# A nanobody against a strand and helix of lumazine synthase

This site on 6,7-dimethyl-8-ribityllumazine synthase, an enzyme of riboflavin biosynthesis, poses a mixed chemical problem. A β-strand offers backbone hydrogen bonds, while the neighbouring helix presents both greasy and acidic side chains. A binder has to cover the nonpolar patch without leaving polar groups short of partners. All structures and binding effects described here were computational predictions, not measurements.

Target sequence: MSTADAPEAEVPDVPGPAPRILLIRAPYYRQIVDGMTDAAVLLLGRANATVETVDVAGAFELPQALAIALRGRTRYDGYVALGCVVRGETDHYDFICDSAMNGLMQVAIDYAAPLGTALLTVDTLAQAEARSAETGSNKGAEAASACLRQIALARRLGAA

Starting nanobody: QVQLQESGGGLVQAGGSLRLSCAASEHTHTILTMGWFRQAPGKEREFVAAIRWYDGSTYYADSVKGRFTISRDNAKRTQYLQMSSLKPEDTAVYYCAARKSTILYDSEEEYDYWGQGTQVTVSS

Computed backbone of the complex, before any changes:
């Protein structure tokens, strides 16, 4: 896959019933995560998906929250995880980023859970702002699109 | 902490109009649906209308369709209920409510935040 900048996120075609999505947020950098939230909710709405949100304290809690949600009573078709970690503003940047990203992957694999992620791991706040703006490439929209593609895959293969 | 504040209630004659407003104490991008419920004396609280924040989609109780219009102002983060052709049976305390979900439900137990209520009295 090319590393060139992705085009504007497309709204995937998802067969079957309207997807129910849980949007899990680590809104420590509130404006950044809000920008990703707005774009994700808009894209999911265009796909006729419904969205519910839950907030956790930080990026480290994202995989734990995903696991809690997957063991809960509410059945969601897919999950979107949003967060932001800035290197110069946290004492444990590498640990938090590695733990959150690896944790999300492992939980999603263990449960075969459709998951889109936008955990921004950046050197500066300006880099995060560029990726969460109303216009341009918004990582929240990309995570929502990825989530919908995984739901579609699960449904086509009879795993959902 | 999210607090919802209603305004615009009052006394009006049958056939008249009122506009209710509801603002949140703080902007939260996780409030995805807002709505109105009402409670007449001695009755249970009942659904009136709801609006999905991001696209403005609406849902109305049958008893108010065609007479009430729910809307929102994104810039002010405020929702409105325009009430027209008011009847004495519309007399109630009107409550603003909000959800952290895009689903437009008419069940009060699905709403996460509630206002204090504003009185609407329609005289015959």
């Amino acid at each position: 896959m090319s590393t060139a900048d992705a085009p504007e996120a497309e709204v995937p075609d998802v067969p079957g019933p309207a997807p129910r999505i849980l949007l899990i947020r680590a809104p420590y950098y509130r404006q950044i995560v809000d920008g990703m939230t707005d774009a994700a909710v808009l894209l999911l709405g265009r796909a006729n998906a419904t969205v519910e949100t839950v907030d956790v304290a930080g990026a480290f809690e994202l995989p734990q929250a995903l696991a809690i949600a997957l063991r809960g009573r509410t059945r969601y078709d897919g999950y979107v995880a949003l967060g932001c970690v800035v290197r110069g503003e946290t004492d444990h940047y590498d640990f938090i980023c590695d733990s959150a990203m690896n944790g999300l992957m492992q939980v999603a694999i263990d449960y075969a859970a459709p998951l889109g992620t936008a955990l921004l791991t950046v050197d500066t706040l300006a880099q995060a702002e560029a990726r969460s703006a109303e216009t341009g490439s918004n990582k929240g929209a990309e995570a929502a699109s990825a989530c919908l593609r995984q739901i579609a895959l699960a449904r086509r293969l009879g795993a959902a | 902490q999210v607090q919802l504040q209603e305004s615009g209630g009052g006394l009006v004659q049958a056939g008249g109009s009122l506009r209710l407003s509801c603002a949140a104490s703080e902007h939260t991008h996780t409030i995805l649906t807002m709505g109105w419920f009402r409670q007449a004396p001695g009755k249970e609280r009942e659904f009136v209308a709801a609006i999905r924040w991001y696209d403005g989609s609406t849902y109305y109780a049958d008893s108010v369709k065609g007479r009430f219009t729910i809307s929102r102002d994104n810039a002010k983060r405020t929702q409105y209920l325009q009430m027209s052709s008011l009847k004495p049976e519309d007399t109630a305390v009107y409550y603003c409510a909000a959800r952290k979900s895009t689903i437009l439900y008419d069940s009060e137990e699905e709403y996460d935040y509630w206002g204090q209520g504003t009185q609407v009295t329609v005289s015959s």

Numbering runs sequentially along each chain and follows no antibody scheme. Each trial modified the running best and was compared with it, and only predicted improvements were carried forward.

## CDR3 along the target strand

Trial 1 paired S101→T with I103→R in the nanobody's CDR3, and the predicted interaction was severely undermined. S101 had hydrogen-bonded to the backbone of target V51 and touched target E52, while I103 rested on target T50. The variant could not be placed reliably, and neither substitution could be blamed individually.

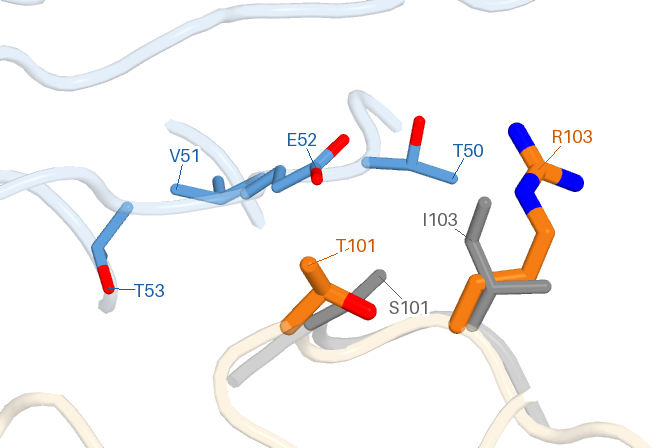
S101→T and I103→R overlaid on the earlier pose near target T50, V51, E52 and T53, with old side chains gray, new ones orange and target residues blue. Each close-up shows one of several predicted models, with close polar atoms joined by dashes; the text goes by what most predictions agree on, which may be fewer bonds.

In trial 2, model output for S101→A with T102→Y was greatly impaired binding. Alanine lacked the serine hydroxyl, and tyrosine replaced a threonine that both hydrogen-bonded to and leaned against target V51. No dependable pose emerged.

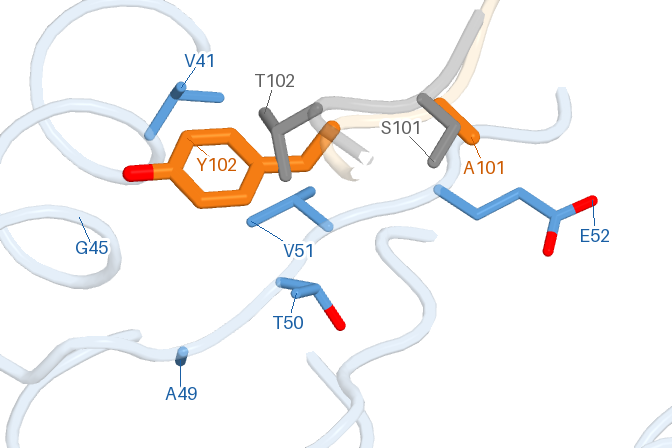
S101→A and T102→Y overlaid on the earlier pose near target V41, T50, V51 and E52.

Introduced alone in trial 3, T102→Y was a major setback for predicted binding. T102 had bonded to the backbone of target V51 through both its main chain and its hydroxyl. With tyrosine the pose became uncertain, probably because the ring was too bulky and carried its hydroxyl too far out.

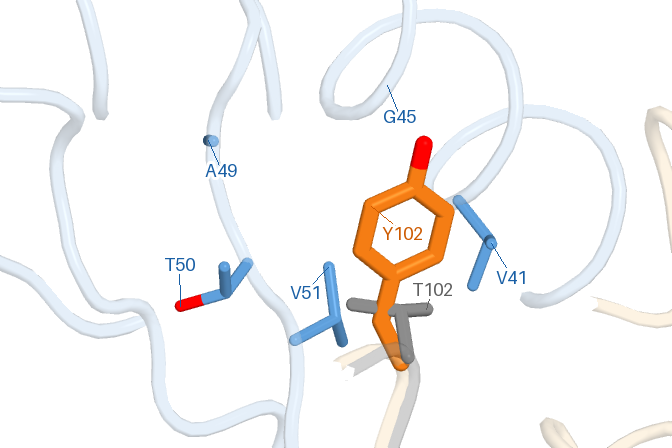
T102→Y overlaid on the earlier pose near target V41, G45, T50 and V51.

## CDR1 and the helix face

Due to H29→N in trial 4, the modelled interaction was badly weakened. This CDR1 histidine had lain against target D34 and D38, hydrogen-bonding to the latter. The variant had no trustworthy placement; shorter and always neutral, asparagine may have been a poor partner for the acidic pair.

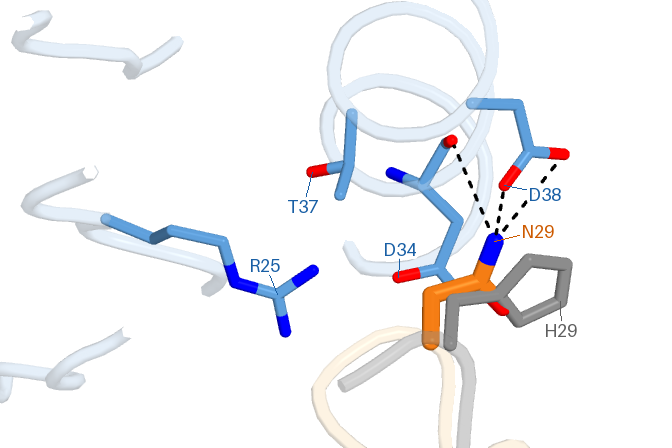
H29→N with target R25, D34, T37 and D38.

For L32→S in trial 5, the model gave sharply impaired binding. The leucine had covered target V41 on the helix and V51 on the strand. A small polar serine would leave that greasy patch exposed, which plausibly explained the loss of a defined pose.

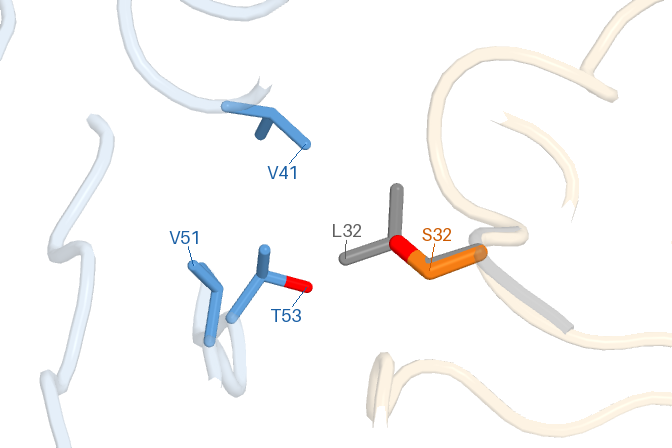
L32→S overlaid on the earlier pose near target V41, V51 and T53.

## The strand pairing and its flanks

In trial 6, S101→N with T102→R was a large predicted setback. Both hydroxyls that had reached the backbone of target V51 gave way to larger polar groups. The complex was unresolved, perhaps because these could not reproduce such short-range bonds.

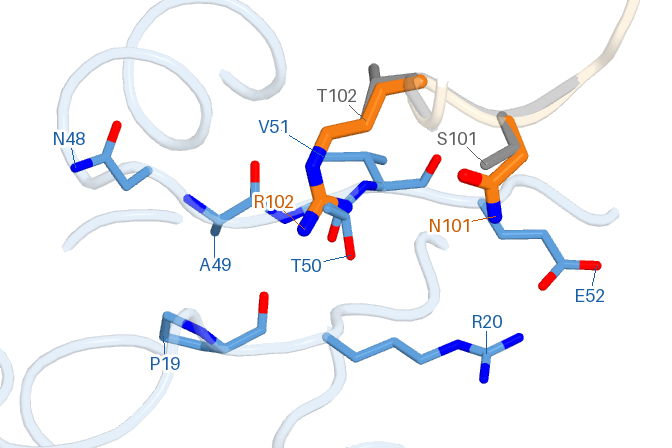
S101→N and T102→R overlaid on the earlier pose near target R20, T50, V51 and E52.

With T30→L and S101→H in trial 7, the computed interaction was strongly undermined. Nanobody T30 had nestled against target R25 and T53, and S101 had bonded to target V51. Both replacements added bulk beside the strand, but without a reliable structure crowding remained conjecture.

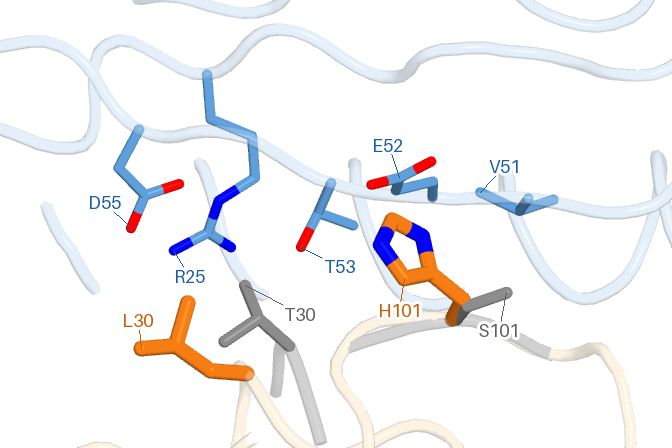
T30→L and S101→H overlaid on the earlier pose near target R25, V51, E52 and T53.

Trial 8 combined Y54→W with I103→L, and model output was much poorer binding. Nanobody Y54, in CDR2, had lain over target V41 and G45, and I103 against target T50. Both substitutions preserved hydrophobic character, yet the pose was uncertain, suggesting that shape mattered at one position or both.

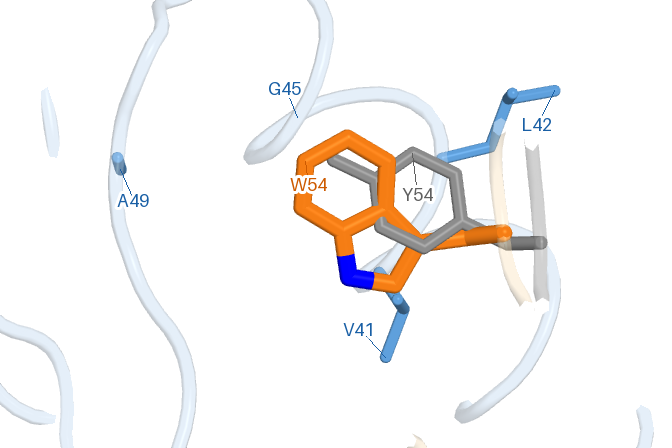
Y54→W overlaid on the earlier pose near target V41, L42, G45 and A49.

Introduced together in trial 9, Y54→N and T102→M set predicted binding far back. They removed the ring covering target V41 and G45 and a hydroxyl bonded to target V51. Either loss could have accounted for the lack of a credible pose.

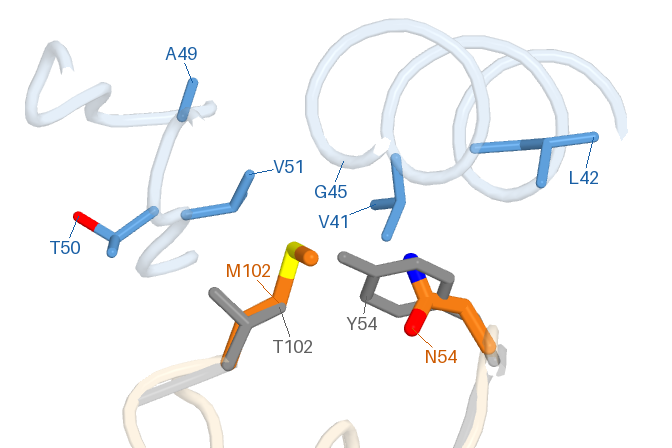
Y54→N and T102→M overlaid on the earlier pose near target V41, G45, T50 and V51.

Due to K100→R and S101→I in trial 10, the predicted interaction was heavily eroded. K100 had paired with target T53 through its main chain, which arginine could also do, whereas isoleucine could not replace the serine's bond to target V51. That pointed tentatively to position 101, although no firm pose was available.

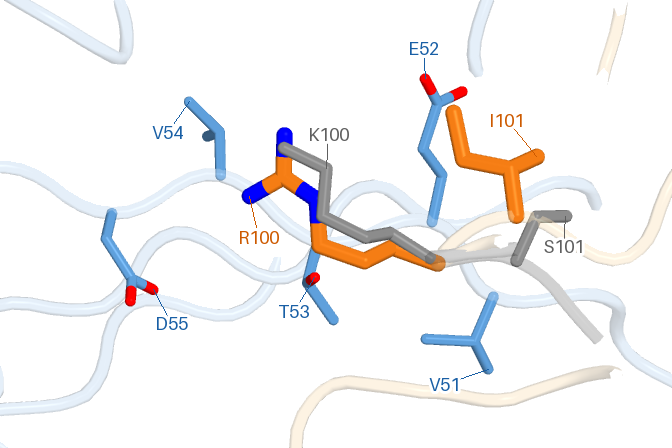
K100→R and S101→I overlaid on the earlier pose near target V51, E52 and T53.

Model output for S101→E in trial 11 was impaired binding, a plain decline though smaller than the preceding ones. The pose was again doubtful. Glutamate could not donate the serine's hydrogen bond to target V51, and its charge may have been repelled by target E52.

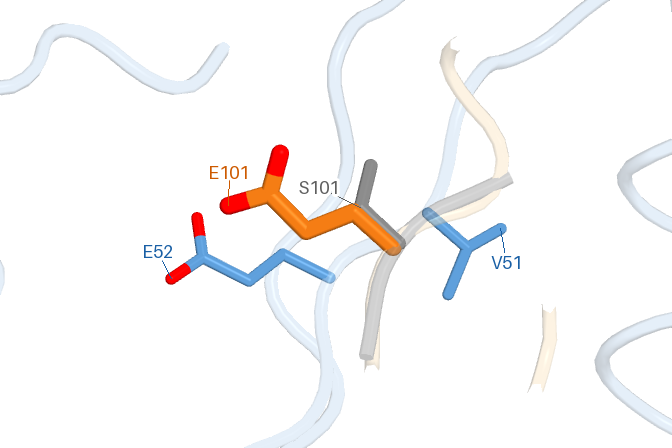
S101→E with target V51 and E52.

In trial 12, K100→L with S101→F was a severe setback for modelled binding. Two polar residues that had bonded to target T53 and V51 became hydrophobic, and no convincing placement resulted. Greasy side chains may have been ill suited beside the strand backbone and the acidic target E52.

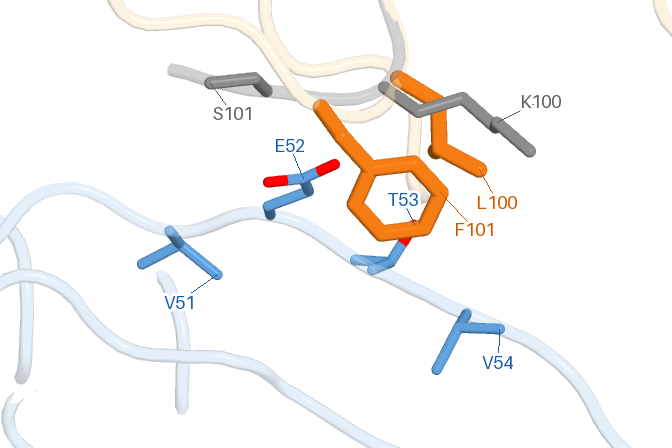
K100→L and S101→F overlaid on the earlier pose near target V51, E52 and T53.

## CDR1, CDR2 and CDR3 across the site

Under L32→Y and Y54→R in trial 13, the predicted interaction deteriorated greatly. Both original residues had touched target V41. The variant's position was uncertain, but a larger ring and a new charge may have fitted that nonpolar surface badly.

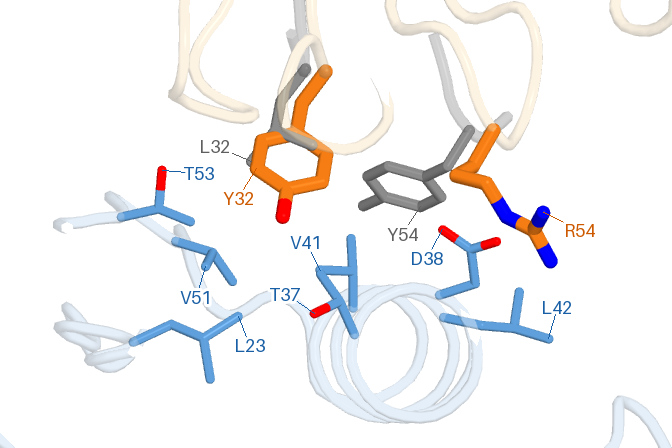
L32→Y and Y54→R with target D38, V41, L42 and V51.

For W53→F with K100→R in trial 14, the model gave improved binding, and the variant became the running best. Nanobody residue 53 made no consistent target contact before or after. R100 kept the main-chain pairing with target T53 and added a side-chain hydrogen bond to that residue's backbone. This was a plausible source of the gain, although an indirect effect of the phenylalanine could not be excluded.

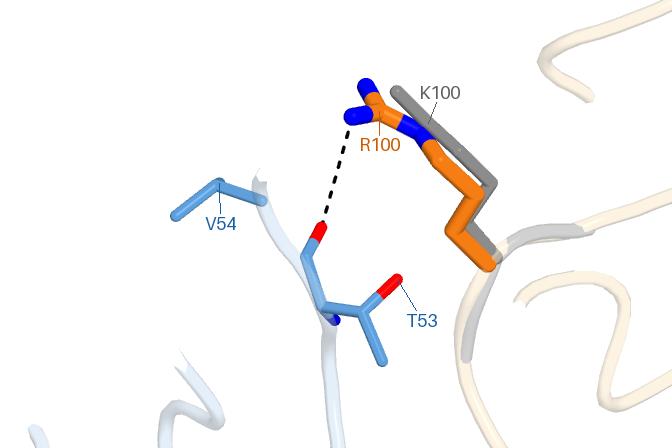
K100→R with target T53 and V54.

Trial 15 introduced T30→P and S101→K, a major setback for predicted binding. Proline would constrain CDR1 where threonine had sat by target R25 and T53. Lysine might have complemented target E52, but it replaced the hydroxyl bonded to target V51. The model settled on no arrangement that could separate these effects.

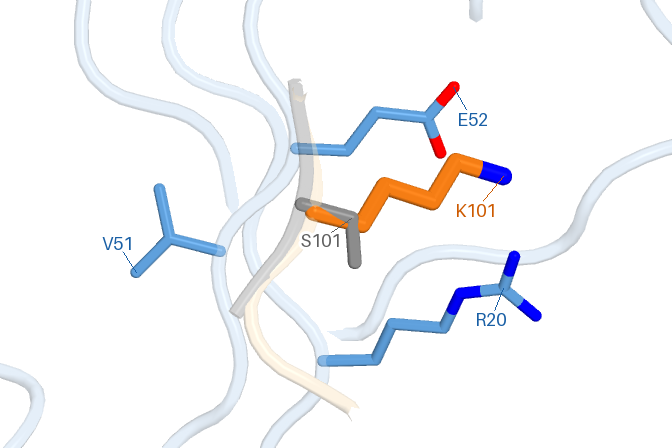
S101→K overlaid on the earlier pose near target R20, V51 and E52.

Due to H29→R in trial 16, the computed interaction was reinforced, and the substitution was kept. Arginine stayed against target D34 and D38 and turned the hydrogen bond to D38 into a salt bridge. Nanobody T30 also traded its packing against target R25 for hydrogen bonds to target R25, T53 and D55. Given the asparagine result, a long, positive side chain seemed to suit this acidic patch.

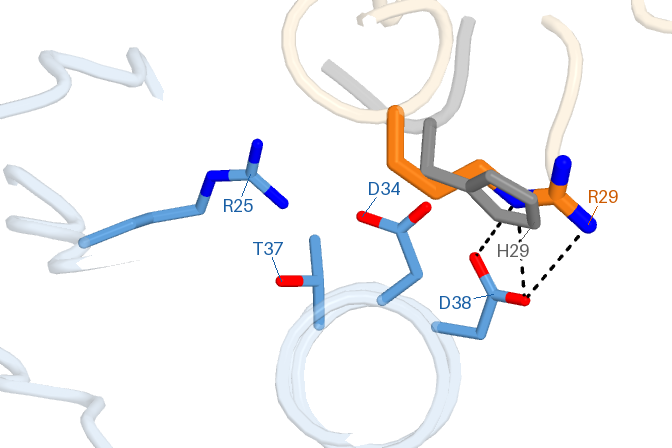
H29→R with target R25, D34, T37 and D38.

Model output for S101→T with I103→V in trial 17 was improved binding, making this the new running best. T101 kept the bond to target V51 and restored contact with target E52, which the serine had by then lost. V103 still rested on target T50, and R100 gained a salt bridge with target E52 and another hydrogen bond to target T53. Threonine had also appeared in trial 1, casting suspicion on R103 there, although the backgrounds differed.

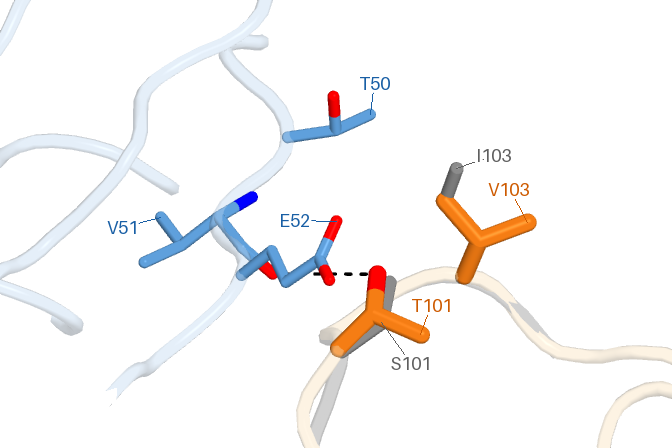
S101→T and I103→V with target T50, V51 and E52.

Introduced in trial 18, the reversions R29→H and T101→S were a large setback for predicted binding. Residue 29 lost its salt bridge to target D38 and only grazed target L42, while residue 101 left the strand to bond with target D38. Nanobody T30 lost its hydrogen bonds too. The nanobody had evidently shifted, although the contacts did not explain why residues tolerated earlier now accompanied such a move.

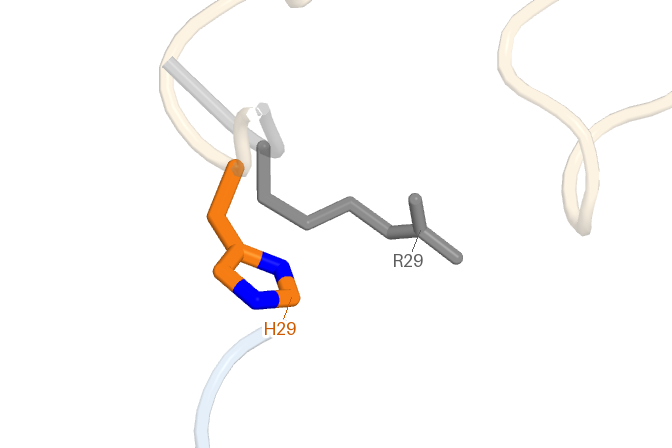
R29→H, with the old binder overlaid on the new pose and no target residue close enough to be drawn.

## What the site asks of a binder

The overall best came from trial 17 and carried H29→R, W53→F, K100→R, S101→T and I103→V. Its predicted binding was far better than that of the starting nanobody, and its interface was modelled with confidence.

Final nanobody: QVQLQESGGGLVQAGGSLRLSCAASEHTRTILTMGWFRQAPGKEREFVAAIRFYDGSTYYADSVKGRFTISRDNAKRTQYLQMSSLKPEDTAVYYCAARRTTVLYDSEEEYDYWGQGTQVTVSS

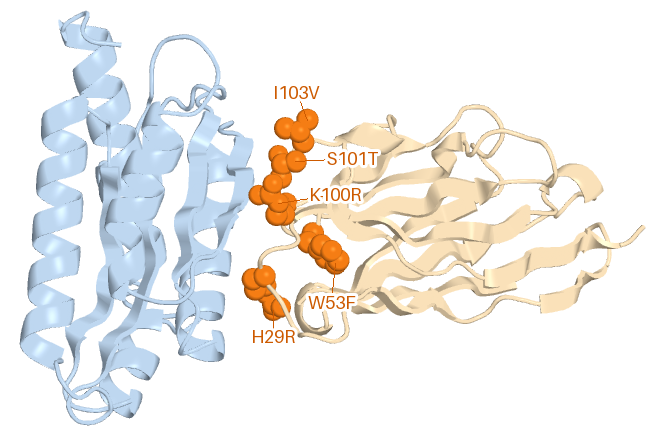
The whole final complex, with the target pale blue, the nanobody pale orange and side chains that differ from the start as orange spheres.

Along the target strand, the predictions favored a CDR3 that paired backbone to backbone with V51 and T53. Small hydroxyl-bearing residues at nanobody positions 101 and 102 supplied further bonds to target V51, with a compact hydrophobic residue at 103 against target T50. Nanobody T30 added bonds to target R25, T53 and D55.

Near the target's acids, the predictions favored arginine: nanobody R29 and framework R77 for D38, and R100 for E52. The nonpolar contacts were served by nanobody L32 against target V51 and T53, and by nanobody Y54 over target V41, L42 and G45.

The clearest things to avoid, each tested alone, were asparagine at nanobody position 29, serine at 32, glutamate at 101 and tyrosine at 102. Every variant that gave up a small hydroxyl-bearing side chain at 101 or 102 was predicted to bind worse, although most carried a second substitution.